Target, the flagellar basal body rod protein FlgB from Actinomycetota: MTLDVFGDTTFAVLGKALDAYSLRHRVSANNIANASTPGFKRSYVSFEEELGEVIRDGRGGGDRLLEGLEELDLSAKVDHLTESREDGNNVDMEQEIAEMSKNNIRYAGASSIVKKKVEMYRYVISEGRR

Starting binder, a nanobody: QVQLQESGGGLVQAGGSLRLSCAASGSIDDDNNVGWYRQAPGKQREFVAISHMGISTYAGSVKGRFTISRDNAKNTVYLQMNSLEPEDTAVYYCNVLKGGQFYWGQGTQVTVSA

This is the structural model for those sequences.
């Protein structure tokens, strides 16, 4: 894999986080679009605690980290715990918008870190070719 | 504190267009989630459009007909409404999420006649 020049396991972790943020955005948009649909139950994506455990467990070697990342479940889950309104819908519009906004900011932050690391490697590679 | 004032509502025939404006008293940038919502008589307030960090999201019923936009230099949010239908009749509200708090305008009436 030509990614050995980027053999920093940080790229693998950031890639997984970006995938999770993308899924969460789509799930939140769907919740918002269905805020008036009778009987609708919101879905959510929870991954930060599990990702933290994968990182901690993987500190002893890169293969263990990569295996943990591949096993991490990023599927959306239905929220059966939040109290529903009279129509059976449990979407709180303001809460969904706030969560989507936090998610978008986290995506932008992680994306910026990836961009900076790529720029650093491109600079080093350019100097090394002389 | 952000104060919001909507304008541009009115009476329009089906198939027509309107452009709503929402002027904010404070600075707004791309980090601030901005949106348009509407409430028809006897119904719950419903989502119309959101813009945040360059991403726009629309309710299915208005996708392709409405466009949210913003001019941060003027601290103004817009909603371009095309191909209006009688079902679009409602009071339209803009909001801004800033500093962890939601700010809402007073609303502007849009009435679409058959």

The site is helical, formed mainly by target residues 21–33 and 93–108, and mixes nonpolar side chains such as I32, M93 and I97 with polar ones such as H25, S101 and N104. Both chains are numbered sequentially, without an antibody scheme, and mutations always belong to the binder. Every structure and change in binding here is computed, and none is measured.

## Mutant 1

In CDR2, H52 lies against target S101 and hydrogen-bonds to target N104, while G54 has no steady contact. What do H52A and G54L do?

Prediction: The mutant is a much poorer predicted binder than the starting design, with no reliable pose. Losing the histidine's contacts may matter in this setting, but the mutations are not tested separately.

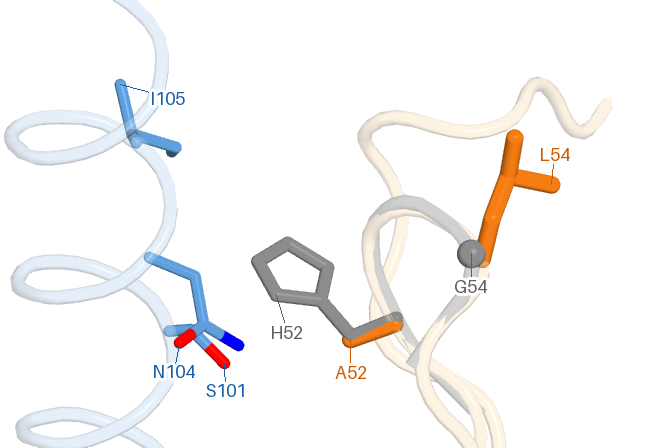
H52A and G54L on the starting pose near target S101, N104 and I105, with old side chains gray, new ones orange and target residues blue. In every panel, a dashed line is a polar contact in that particular model; the text follows the consensus of the predictions, so the two can differ.

## Mutant 2

D31 in CDR1 and G54 have no steady contacts. I55 touches target H25 and N104, and L97 in CDR3 only grazes target I97, A98 and S101. How does the starting design respond to D31L, G54L, I55G and L97Y?

Prediction: It becomes a much better predicted binder, and this mutant is now the current lead. The pose shifts: L31 meets target N104, L54 meets target H25, and G55 loses contact. Y97 packs against all three residues the leucine grazed, probably because its broad ring reaches farther. The four mutations share the credit.

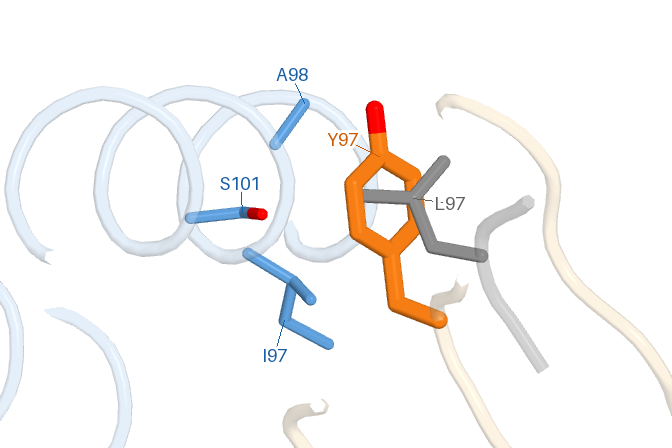
L97Y beside target I97, A98 and S101.

## Mutant 3

N33 in CDR1 now touches target I97 and M100, hydrogen-bonding to the I97 backbone and N104. H52 touches target M100 and hydrogen-bonds to target H25. What follows from N33P and H52A?

Prediction: A better predicted binder results and becomes the current lead. P33 rests on target I97 and S101, and A52 on target M100. Binder L31 moves to target I105, M53 gains target A108, and L54 gains target N104. Compact nonpolar residues may let the loops settle closer, outweighing the lost hydrogen bonds. H52A and G54L, unfavorable in mutant 1, are both present, so context appears to matter.

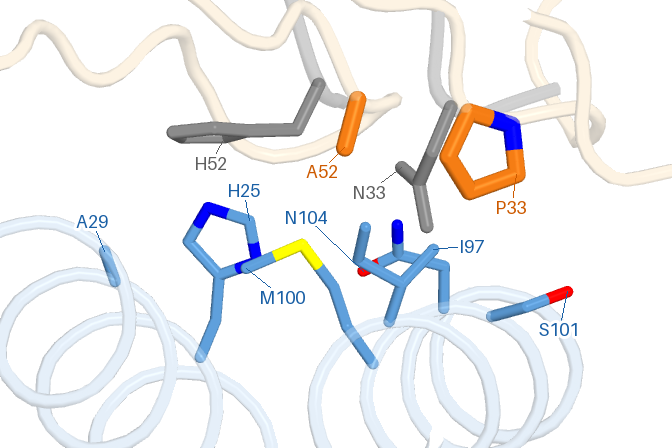
N33P and H52A among target H25, I97, M100, S101 and N104.

## Mutant 4

L54 sits against target H25, N104 and Y107, and Y97 against target I97, A98 and S101. How do L54H and Y97R fare?

Prediction: This is a much poorer predicted binder than the current lead, which stays. No dependable pose emerges. Adding polarity and charge at two packing positions plausibly weakens both.

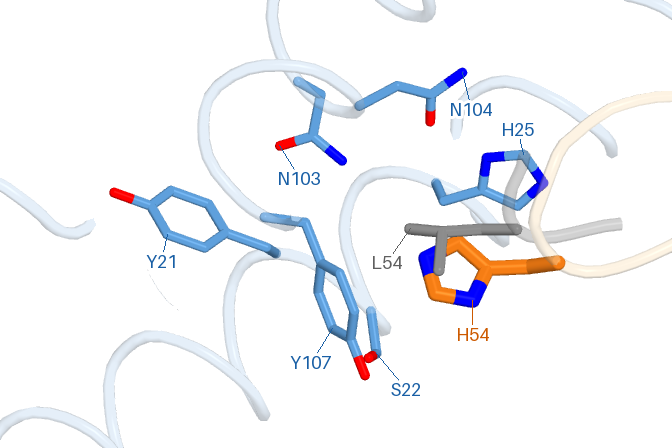
L54H near target H25, N104 and Y107.

## Mutant 5

In CDR2, I50 touches target I32 and I97, L54 touches target H25, N104 and Y107, and Y58 grazes target A33. F102 in CDR3 lies on target E94 and I97. What about I50V, L54E, Y58G and F102Y?

Prediction: The combination is a much poorer predicted binder and cannot be placed with confidence. A charge at 54 is one suspect, since burying it means giving up water.

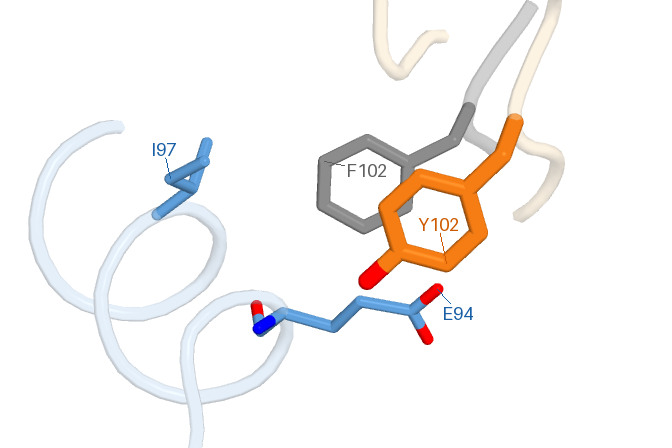
F102Y on the earlier pose, beside target E94 and I97.

## Mutant 6

L31 touches target I105, and P33 target I97 and S101. M53 and L54 both meet target N104 and Y107, with M53 also reaching A108 and L54 reaching H25. What happens with L31D, P33Q, M53F and L54F?

Prediction: They give a much poorer predicted binder whose pose is uncertain. CDR1 loses nonpolar surface, and two rigid rings may crowd CDR2.

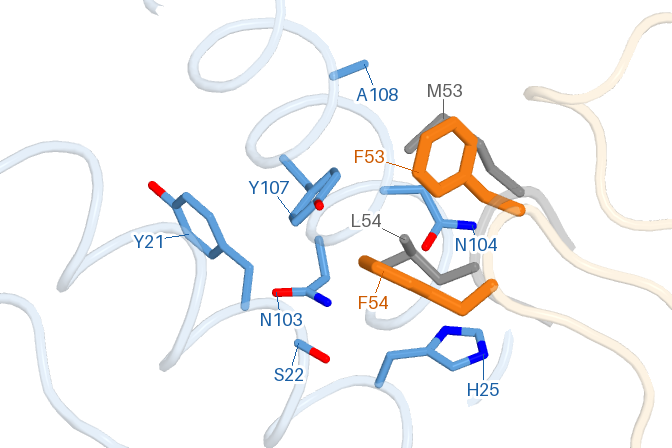
L54F and M53F near target H25, N104, Y107 and A108.

## Mutant 7

L54Y replaces the leucine on target H25, N104 and Y107, and F102I replaces the ring on target E94 and I97. How does the pair compare with the current lead?

Prediction: It is a much poorer predicted binder. I102 keeps the same partners, while Y54 retains target H25 and Y107 but trades N104 for S22. Binder I50 loses target I97, and A52 loses target M100, suggesting that the bulkier tyrosine pushes CDR2 out of place.

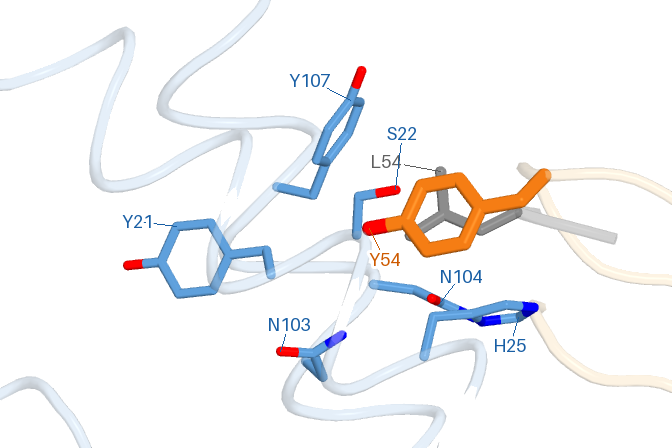
L54Y near target S22, H25, N104 and Y107.

## Mutant 8

L31 touches target I105, Y58 grazes target A33, and L54 and Y97 pack around target H25 and I97 respectively. What is the effect of L31P, L54R, Y58F and Y97G?

Prediction: The result is a much poorer predicted binder with no trustworthy pose. Glycine removes the side chain at 97 and arginine puts a charge at 54; either could be costly.

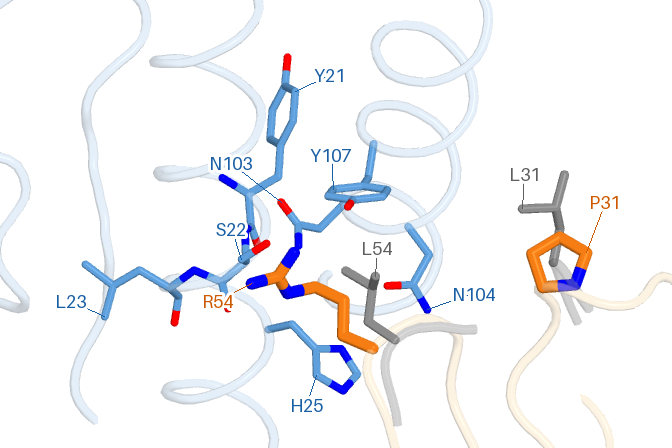
L54R and L31P on the earlier pose, with target H25, N104 and Y107.

## Mutant 9

L31 meets target I105, I50 target I32 and I97, L54 target H25, N104 and Y107, and F102 target E94 and I97. Where do L31Q, I50V, L54H and F102K leave the design?

Prediction: They leave it a much poorer predicted binder, without a clear placement. Lysine could in principle pair with target E94, but the loss of nonpolar surface across the loops probably dominates.

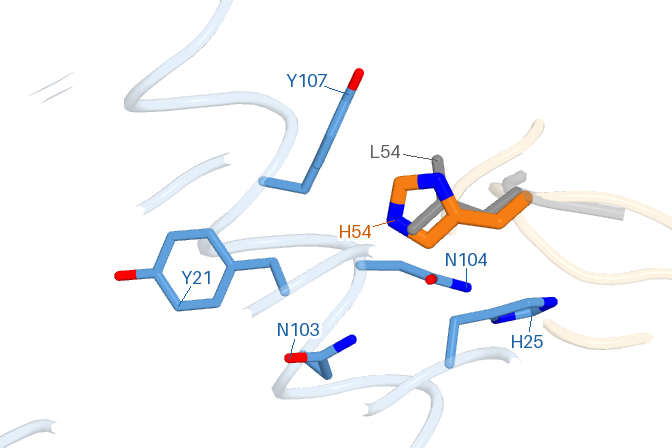
L54H on the earlier pose, near target H25, N104 and Y107.

## Mutant 10

L54H and Y97N put neutral polar groups where leucine meets target H25, N104 and Y107 and tyrosine meets target I97, A98 and S101. What results?

Prediction: The pose is unresolved, and the mutant is a much poorer predicted binder. Comparison with mutant 4 suggests that arginine's charge was not the only difficulty, though both carry L54H.

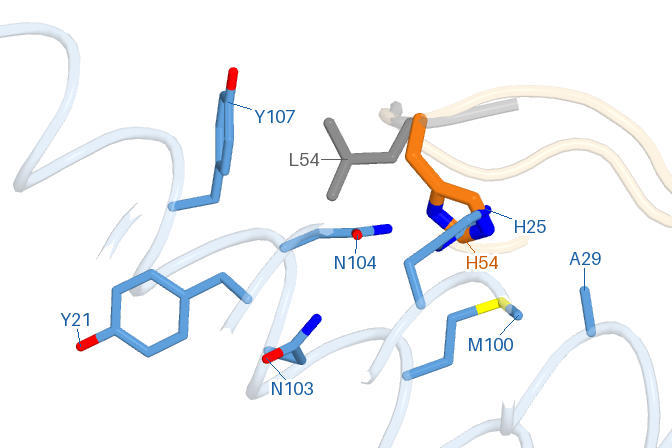
L54H on the earlier pose, with target H25, M100, N104 and Y107.

## Mutant 11

L31 rests on target I105, and Y97 on target I97, A98 and S101. What do L31R and Y97K bring?

Prediction: Together they make a much poorer predicted binder. R31 only brushes target S101, K97 keeps just target A98, and binder M53 loses target Y107. Flexible, charged side chains seem ill suited to these uncharged patches.

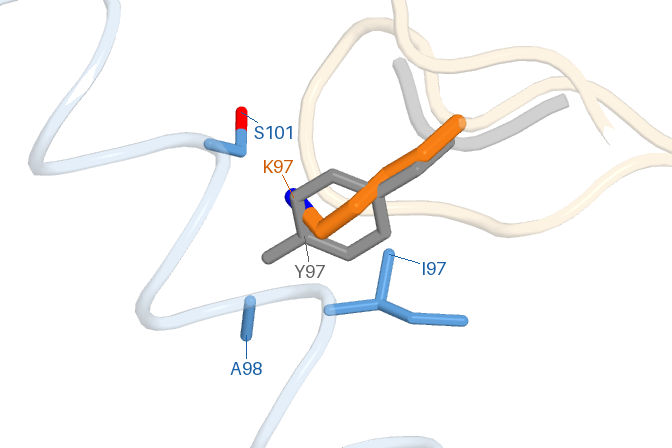
Y97K beside target I97, A98 and S101.

## Mutant 12

M53 and L54 share target N104 and Y107, T57 touches target A29 and A33, and Y97 covers target I97, A98 and S101. How do M53S, L54E, T57Y and Y97S perform?

Prediction: This mutant is a much poorer predicted binder and docks differently. S53 skims target I32 and A33, and Y57 lands on target M93 and I97. E54 and S97 hydrogen-bond to target S36 and H25 respectively, but these bonds apparently cannot replace the original packing.

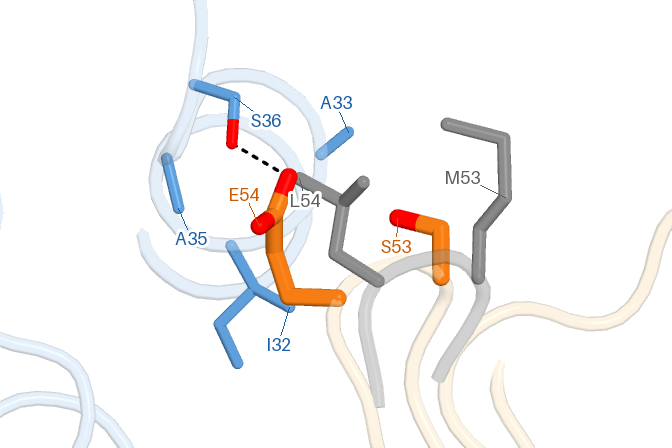
L54E and M53S near target I32, A33, A35 and S36, with the old binder laid onto the new pose.

## Mutant 13

P33 touches target I97 and S101, L54 target H25, N104 and Y107, and T57 target A29 and A33, which Y58 also grazes. What comes of P33V, L54V, T57P and Y58M?

Prediction: Here too the design is a much poorer predicted binder. V33 adds target M100, P57 keeps only target A29, and M58 still grazes target A33. V54 makes a backbone hydrogen bond to target H25 but loses N104 and Y107, and binder M53 loses target A108. Valine may be too short to bridge the two helices.

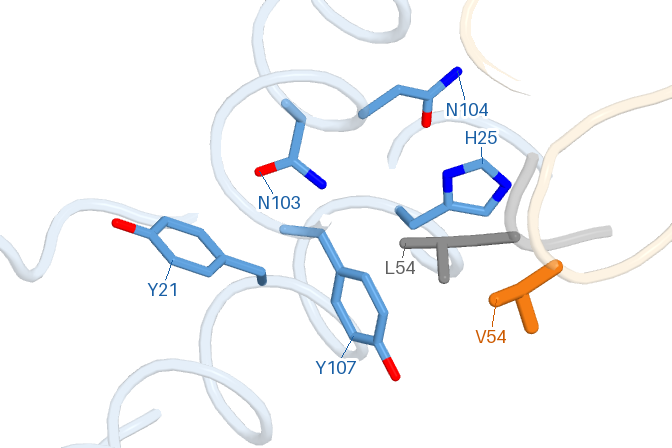
L54V near target H25, N104 and Y107.

## Mutant 14

L31 contacts target I105, I50 target I32 and I97, and Y97 target I97, A98 and S101, while Y58 skims target A33. What do L31V, I50T, Y58D and Y97R do?

Prediction: A much poorer predicted binder emerges, with no convincing pose. L54 is intact, so lost packing at 31, 50 or 97 is a plausible cause.

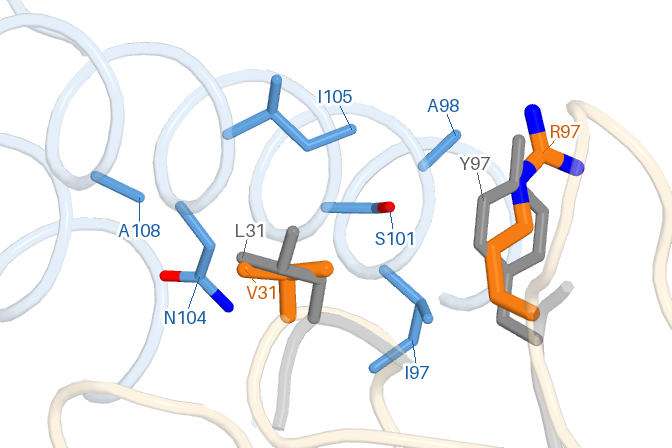
Y97R and L31V near target I97, A98, S101 and I105.

## Mutant 15

A52 sits against target M100, and Y97 against target I97, A98 and S101. How does the current lead respond to A52N and Y97L?

Prediction: It becomes a much poorer predicted binder, and its placement is uncertain. Leucine hardly reached this patch in the starting design, and asparagine may fit poorly against methionine.

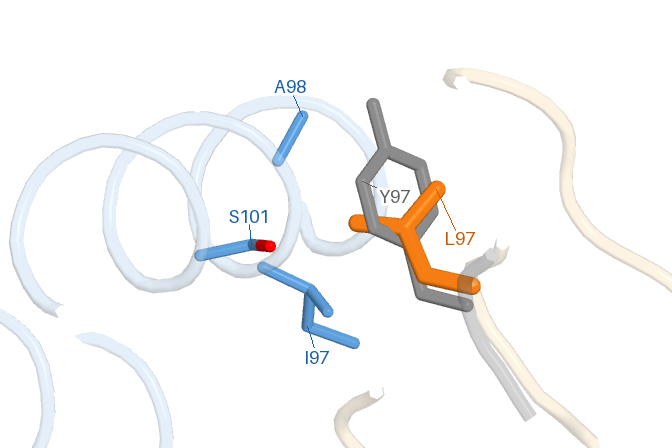
Y97L beside target I97, A98 and S101.

## What the predictions favor

The best design is mutant 3, carrying D31L, N33P, H52A, G54L, I55G and L97Y. It is a much better predicted binder than the start, and its interface is modelled with confidence.

Final sequence: QVQLQESGGGLVQAGGSLRLSCAASGSIDDLNPVGWYRQAPGKQREFVAISAMLGSTYAGSVKGRFTISRDNAKNTVYLQMNSLEPEDTAVYYCNVYKGGQFYWGQGTQVTVSA

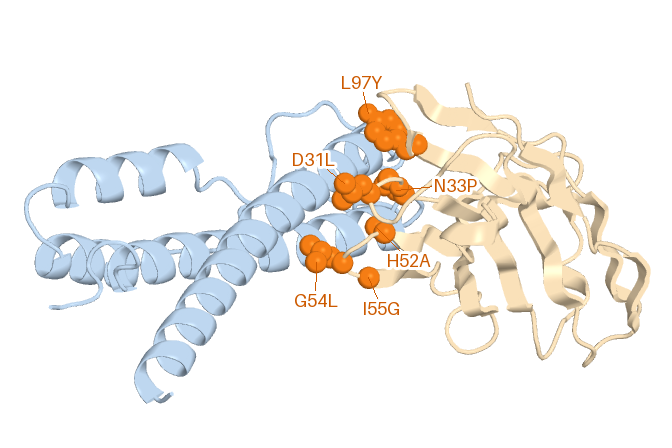
The final complex, with the target pale blue, the binder pale orange and the side chains that differ from the start as orange spheres.

The predictions favor broad, mostly nonpolar packing, even over polar target residues. They prefer tyrosine at binder position 97, covering target I97, A98 and S101, and leucine at 54, spanning target H25, N104 and Y107. Leucine at 31 meets target I105, methionine at 53 reaches target A108, and compact P33 and A52 fit against target I97 and M100 respectively. Binder Y37, F47, I50 and F102 supply hydrophobic cover around target I32, M93 and I97, while T57 rests on target A29 and A33.

The models argue against charged or small polar residues at 31 and 97, against larger, shorter or polar replacements for L54, and against trading packing for hydrogen bonds. Every mutant changes several positions, so each of these preferences is an inference from combinations.